# Antibody Fv variants against a Polyangium XRE family regulator

Target, an XRE family transcriptional regulator from Polyangium (possibly one domain of it): MSEHDQDHDKTPDSLPPVLSTEQADRVRRALAPVVASRGLWQMADAIGYAPMYVQAFLRGQLACTLHFATCVAHALDVDLDALVRGGGP

Starting antibody Fv: VH: QVQLVQSGAEVKKPGASVKVSCKGSGYTFTDLTIHWVRQAPGQRLEWIGEIWVDQSVTKYNQKFKGRVTLTVDISASTAYMELSSLRSEDTAVYYCARFPLRVSRGDYKQIWGQGTLVTVSS VL: DVVMTQSPLSLPVTPGEPASISCRSSQSLLDFYGDSFLNWYLQKPGQSPQLLIYGVSRRASGVPDRFSGSGSGTDFTLKISRVEAEDVGVYYCMQLLHVPYTFGQGTKVEIK

The two are predicted to dock like this:
Amino acid sequence: MSEHDQDHDKTPDSLPPVLSTEQADRVRRALAPVVASRGLWQMADAIGYAPMYVQAFLRGQLACTLHFATCVAHALDVDLDALVRGGGP
Amino acid sequence: QVQLVQSGAEVKKPGASVKVSCKGSGYTFTDLTIHWVRQAPGQRLEWIGEIWVDQSVTKYNQKFKGRVTLTVDISASTAYMELSSLRSEDTAVYYCARFPLRVSRGDYKQIWGQGTLVTVSS
Amino acid sequence: DVVMTQSPLSLPVTPGEPASISCRSSQSLLDFYGDSFLNWYLQKPGQSPQLLIYGVSRRASGVPDRFSGSGSGTDFTLKISRVEAEDVGVYYCMQLLHVPYTFGQGTKVEIK
């Protein structure tokens, strides 16, 4: 069951595209301190996602969809490309 | 109008399986978490599990792990709960509930299905 | 599993008077970020549960302001400032931090 976010669940085009594990980790690392500082509920409102979704993402329980990353970048007022791409190979 | 409509009551013998459906209307079905909760006669509510539709990720109450499977047919806007190896203590009303994944400011609303009575008797 | 304990289990009330329901968890419901994950539900006779309060103190859409929630960590309270006839039913707290998510026993509120 927990492997649905990998090759197991190659679903129709109705499911949103997801970022790589490394990109998801970069989004998580950028978002976590802001949530710790401003609070989960305030940040969830700014991102436009339910607080339980944001929490599950931060705990590593969800993949990072492109749409979610875009909403996080907007809420943090940063460039999406900078958010999801980090230094180095 | 947003609704969740569940399949009808079921009577089963011990050892059988049941599959309860939960059909949504009025919303895009990929922006939801669907929870399943049951209530045995005169008892408290009991959480069975959830499915995060946009991720195809499930979480289960360990009490039911191995006997319950949660699935979604996105094109049919329908969630399913299948419970196998039924026992008399599985007799309960089974509810599905929609928790929104995306939330407009101030518009957090859960939608619950009407419930499906599953009776397990010999 | 996190045990949720409600008090009282039965609460006869006179219309127009306040009501208060306590919910205690066996483990802290504070997440890493300091937010508590507790909801309150009302189940009217013969109906599905309906959400009243989420995140301890936030009223769900359409819920009257006579309902308020408070608390943190392990101790939570639902208050109804003036009970109305439509408020009868069983009230449940639910924790949503620790899997499996769990409900209290319920508090039956009825008009006396």

The site centred on the target's stretch from L40 to A63, a mix of helix and loop. On the heavy chain, CDR-H3 ran along the backbone of target G48 and A50, while CDR-H2 met target Y53, L62 and A63. The light chain covered target L40, W41, M52 and Q55 and reached target R59. Residues are numbered sequentially along each chain, not by an antibody scheme.

Every structure and outcome here came from computational prediction, and none was measured in a lab. Each variant was compared with the template, meaning the best design up to that point, and its substitution was carried forward only if it ranked better.

## CDR-H3 and CDR-L3

The predicted consequence of heavy V103H was preserved binding, so the starting design remained the template. Valine had rested against target A50 and made a backbone hydrogen bond with target G48. Histidine kept that bond, which needs no particular side chain, but gave up the A50 contact. Light Y33 also parted from target A32, with no evident cost.

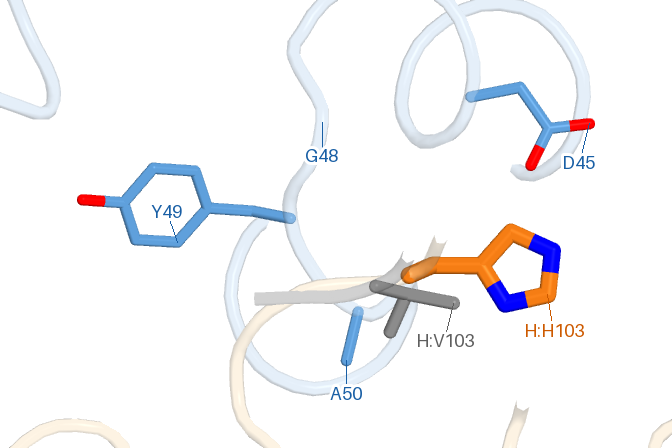
Heavy V103H beside target D45, G48, Y49 and A50, with the old side chain in gray, the new one in orange and target residues in blue. The close-ups each come from a single predicted structure, whose polar contacts are dashed; the description keeps to bonds found in a majority of the models.

The light L97E variant showed enhanced binding in the prediction and became the template. Leucine had reached target R59 only through a backbone hydrogen bond, whereas glutamate formed a salt bridge with it. Pairing an acid with the positively charged arginine probably explained the gain. Elsewhere, light F37 picked up target P51, heavy V103 lost target A50, and light Y33 lost target A32.

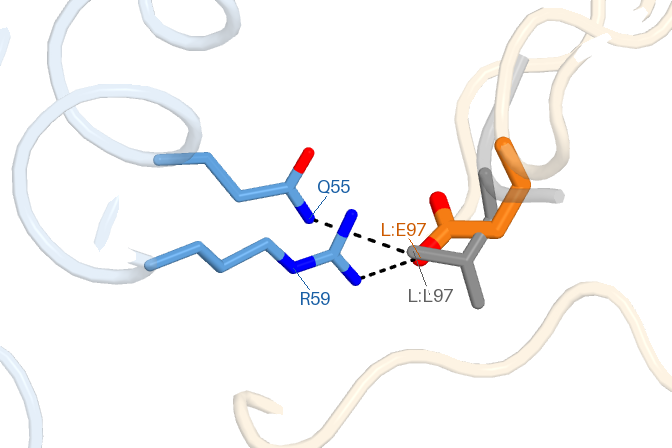
Light L97E with target Q55 and R59.

For heavy Y108T, computed binding was on par with that of the template. The tyrosine ring had lain against target W41, A50 and P51, while the much smaller threonine made no lasting contact. Heavy V103 meanwhile settled against target G48. The ring's contacts apparently contributed less than their extent suggested, although tyrosine stayed in the template.

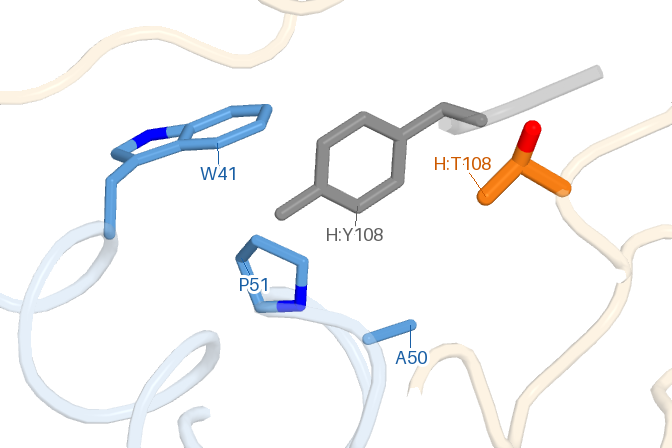
Heavy Y108T with target W41, A50 and P51.

Put simply, heavy P100A was predicted to leave the Fv holding the target just as before. Proline and alanine each only grazed target A50. Proline restricts the backbone more than alanine does, but the loop did not seem to depend on that restraint.

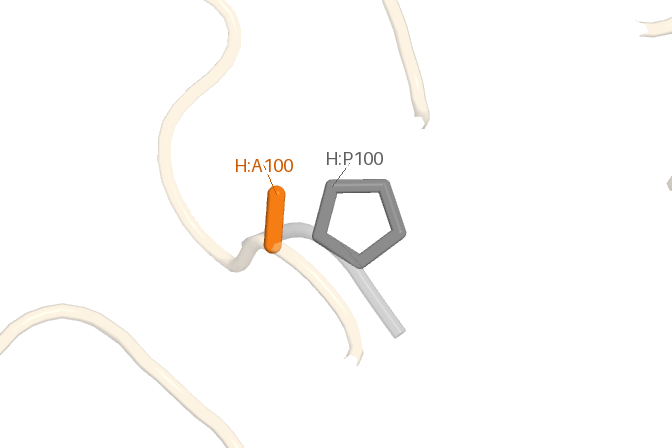
Heavy P100A, with no target residue near enough to be drawn.

## The loops around the target's central stretch

When light F37L was introduced into the template, predicted binding declined. The phenylalanine in CDR-L1 had spanned target L40, W41, P51, M52 and Q55, and leucine retained only M52. Both side chains are hydrophobic, so the likely difference was shape: a broad, flat ring could cover this largely nonpolar patch where a shorter, branched chain could not.

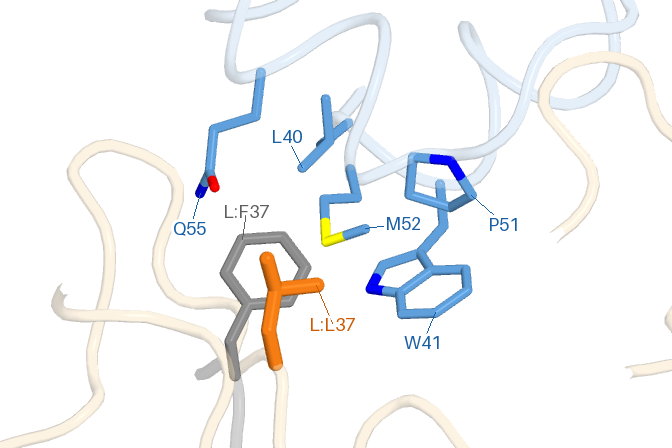
Light F37L among target L40, W41, P51, M52 and Q55.

Checked in silico, heavy R105P looked like a wash. The arginine in CDR-H3 had only brushed target D45, and proline made no persistent contact. Despite their opposite charges, the arginine and aspartate had formed no salt bridge, so there was probably little to lose.

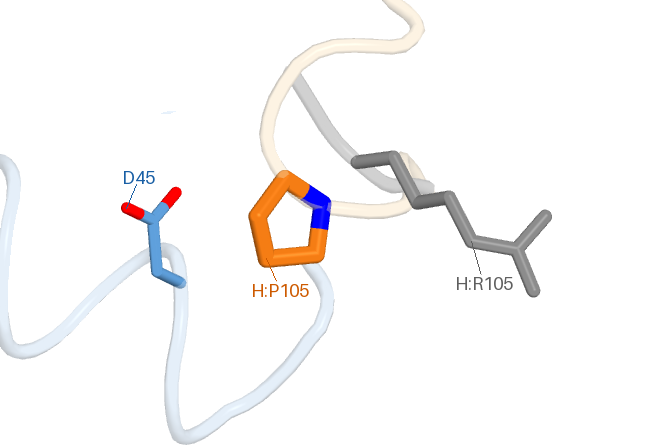
Heavy R105P near target D45.

The computed consequence of light E97Y was weakened binding, and glutamate stayed. Tyrosine leaned on target Q55 but could not replace the salt bridge to target R59, and light F37 also lost touch with target W41. With both leucine and tyrosine ranked below glutamate, this position appeared to reward negative charge more than nonpolar bulk.

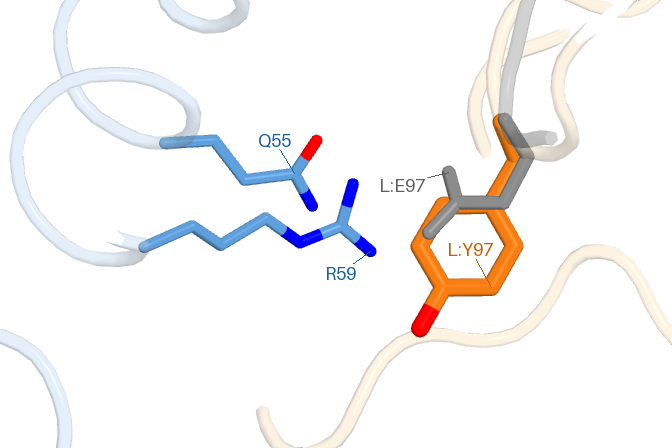
Light E97Y with target Q55 and R59.

The heavy W52R variant had diminished binding in the model. Tryptophan in CDR-H2 had nestled against target Y53, A56 and L62, whereas arginine reached only L62. A flexible, charged side chain was presumably a poor match for this hydrophobic surface. New contacts from heavy I74 to target S14 and from heavy V103 to target A50 did not make up the difference.

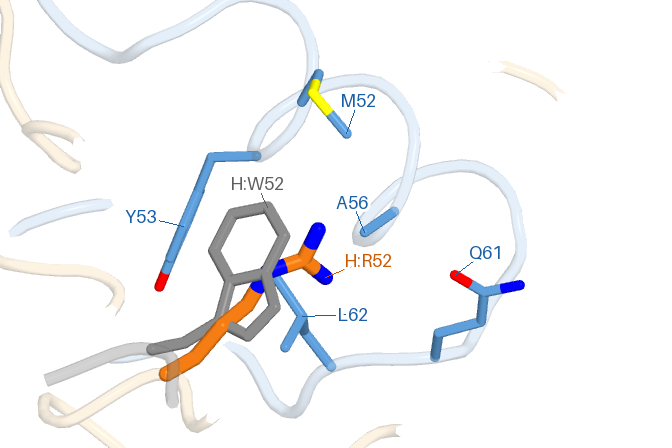
Heavy W52R among target M52, Y53, A56, Q61 and L62.

Heavy S56R, further along the same loop, was expected to bind about as well as the template. Serine had touched target L15, and arginine did the same. Its added length and charge found no new partner, which fitted the unchanged ranking.

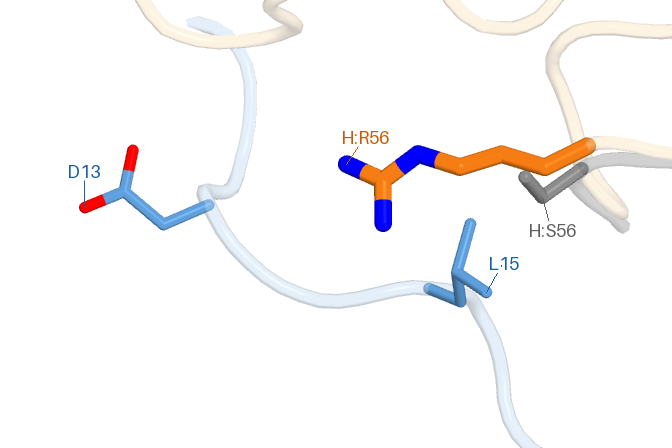
Heavy S56R with target D13 and L15.

## CDR-H3 along target G48 to A50

In short, heavy V103L left the modelled grip on the target as it was. Leucine kept the backbone hydrogen bond with target G48 and added contacts with target Y49 and A50, to no clear benefit. Valine, histidine and leucine had all been tolerated here, suggesting that the position worked mainly through its backbone.

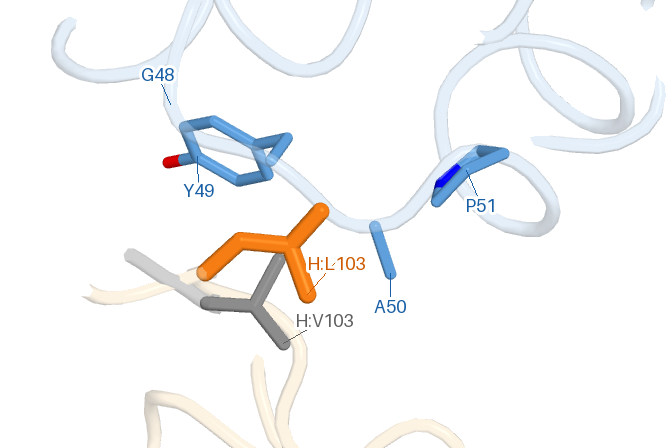
Heavy V103L beside target G48, Y49, A50 and P51.

When heavy L101V was introduced, predicted binding improved, and this variant became the template, with light E97 already in place. Valine preserved leucine's backbone hydrogen bond with target A50 and its contact with target Y53, and it also met target Y49. The shorter side chain, branched close to the backbone, may have fitted more snugly against these tyrosines while favoring an extended backbone suited to the hydrogen bond.

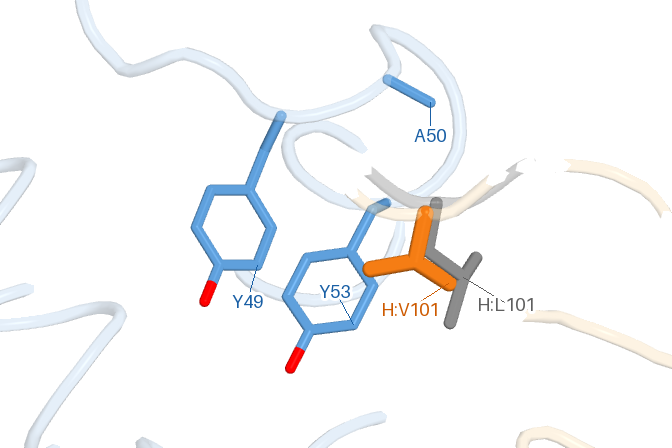
Heavy L101V with target Y49, A50 and Y53.

In silico, heavy S104R looked like neither an upgrade nor a downgrade. Neither serine nor arginine engaged the target consistently, which probably explained why so large a change in size and charge made so little difference.

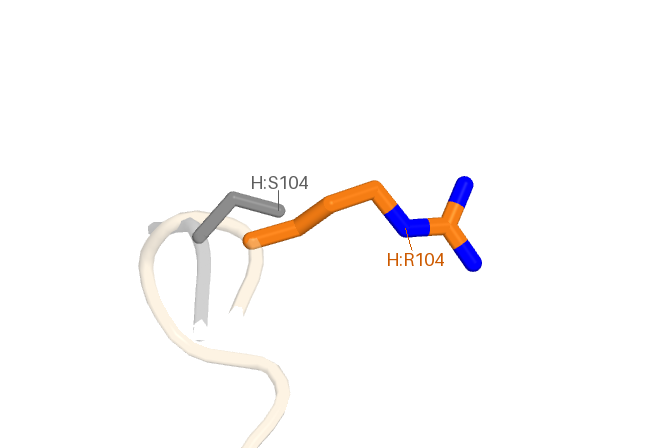
Heavy S104R, with no target residue within drawing range.

## CDR-L1, CDR-L2 and CDR-H2

The predicted consequence of light F32E was strengthened binding, and the substitution joined light E97 and heavy V101 in the template. Phenylalanine had made no stable contact, while glutamate formed a salt bridge with target R59, already the partner of light E97. An arginine can engage more than one carboxylate, and this added pairing was the likeliest source of the gain. Heavy Y108 also regained contacts with target W41, A50 and P51, which came and went between models.

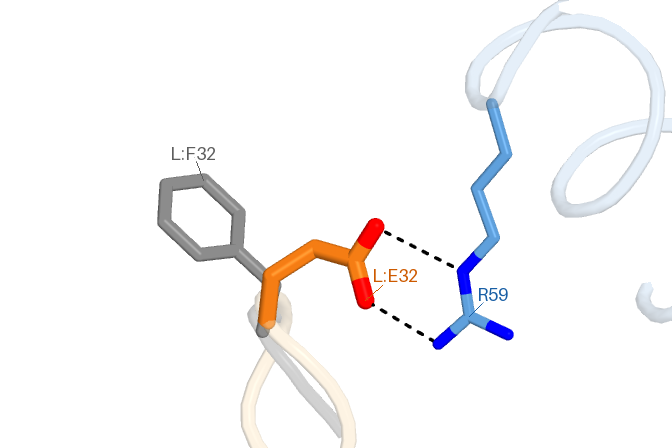
Light F32E with target R59.

Heavy S56R, retried on this newer template, again showed preserved binding in the prediction. This time arginine formed a salt bridge with target D13 as well as keeping serine's contact with target L15. The contacts did not explain why the extra pairing brought no benefit, though D13 lay in a loop near the target's N-terminus that may be mobile. Serine was retained.

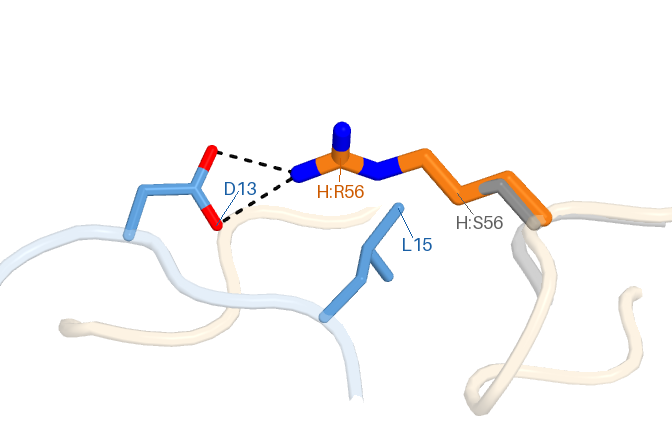
Heavy S56R beside target D13 and L15.

For light R58Q in CDR-L2, modelled binding was level with that of the template. Arginine and glutamine both lay against target W41, so the positive charge seemed unnecessary for that contact. Heavy Y108 lost its contacts with target W41, A50 and P51, a further sign that they mattered little.

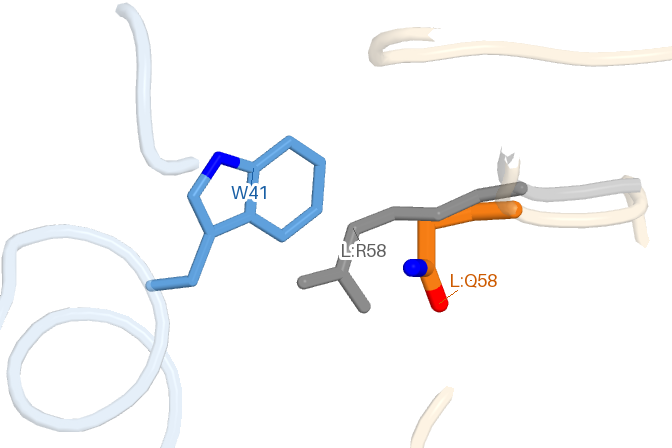
Light R58Q with target W41.

Put simply, the Fv with heavy V57I was expected to stick to the target much as before. Valine and isoleucine both sat against target L62, and the extra carbon of isoleucine reached nothing new.

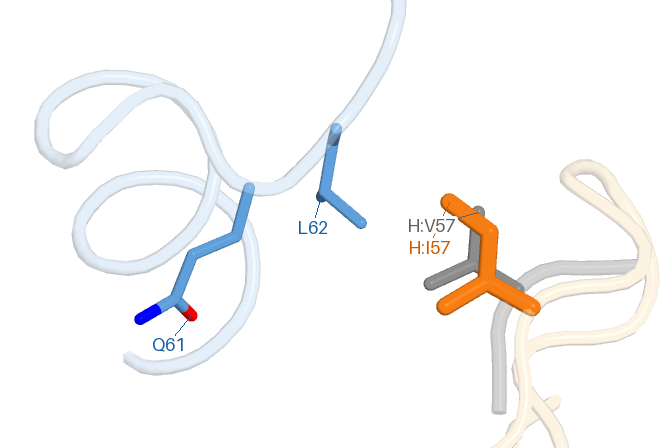
Heavy V57I with target Q61 and L62.

When heavy Q55H was placed in the template, computed binding held steady, so glutamine stayed. Histidine kept the hydrogen bond to target Y53 and the contacts with target L62 and A63. It lost glutamine's hydrogen bond to the A63 backbone but pressed against Y53. Elsewhere, heavy D54 let go of target Y53, heavy I74 left target L15, and light Y33 gained target L58. These gains and losses may have roughly cancelled.

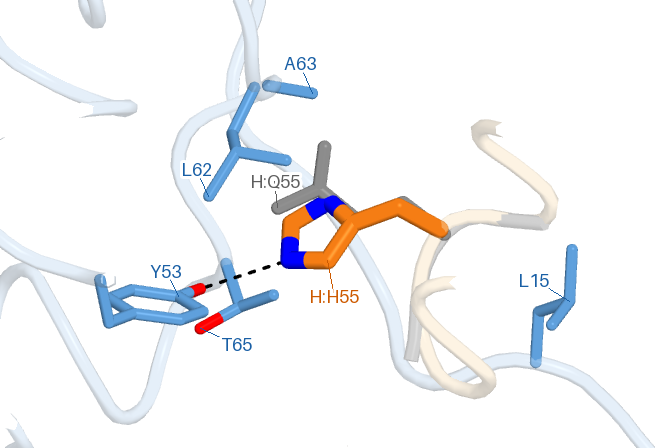
Heavy Q55H among target L15, Y53, L62, A63 and T65.

## The whole interface

The best design carried light L97E + heavy L101V + light F32E. It ranked far above the starting Fv in predicted binding, and its interface was modelled with confidence.

Final sequence: VH: QVQLVQSGAEVKKPGASVKVSCKGSGYTFTDLTIHWVRQAPGQRLEWIGEIWVDQSVTKYNQKFKGRVTLTVDISASTAYMELSSLRSEDTAVYYCARFPVRVSRGDYKQIWGQGTLVTVSS VL: DVVMTQSPLSLPVTPGEPASISCRSSQSLLDEYGDSFLNWYLQKPGQSPQLLIYGVSRRASGVPDRFSGSGSGTDFTLKISRVEAEDVGVYYCMQLEHVPYTFGQGTKVEIK

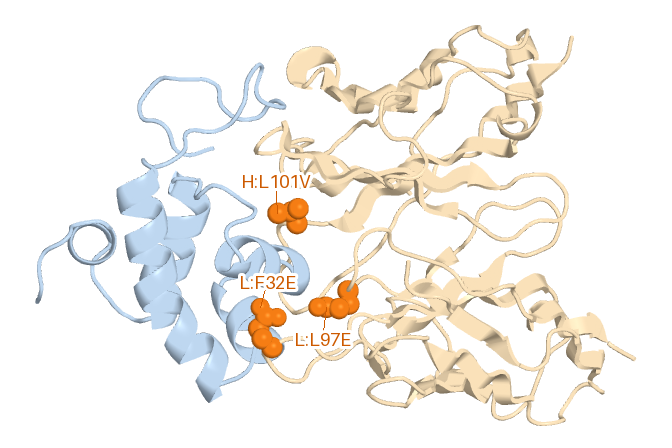
The final complex, with the target in pale blue, the Fv in pale orange and the side chains that differ from the start as orange spheres.

The predictions favored acidic side chains around target R59, supplied by glutamates at light 32 and light 97. They also favored aromatic rings on the hydrophobic patches: light F37 over target L40, W41, P51 and M52, and heavy W52 against target Y53, A56 and L62. Only one replacement was tried for each ring, so other aromatics remained untested. In CDR-H3, heavy 101 and heavy 103 held backbone hydrogen bonds to target A50 and G48, and a compact valine was preferred to leucine at heavy 101, next to target Y49 and Y53.

The substitutions tried at heavy 55, 56, 57, 100, 103, 104, 105 and 108 and at light 58 made little computed difference. An added contact was therefore no guarantee of a gain, even when it was a salt bridge to target D13. What the predictions argued against was trading the acid at light 97 for a bulky neutral residue, shrinking the ring at light 37 to leucine, and putting a charged arginine in place of the tryptophan at heavy 52.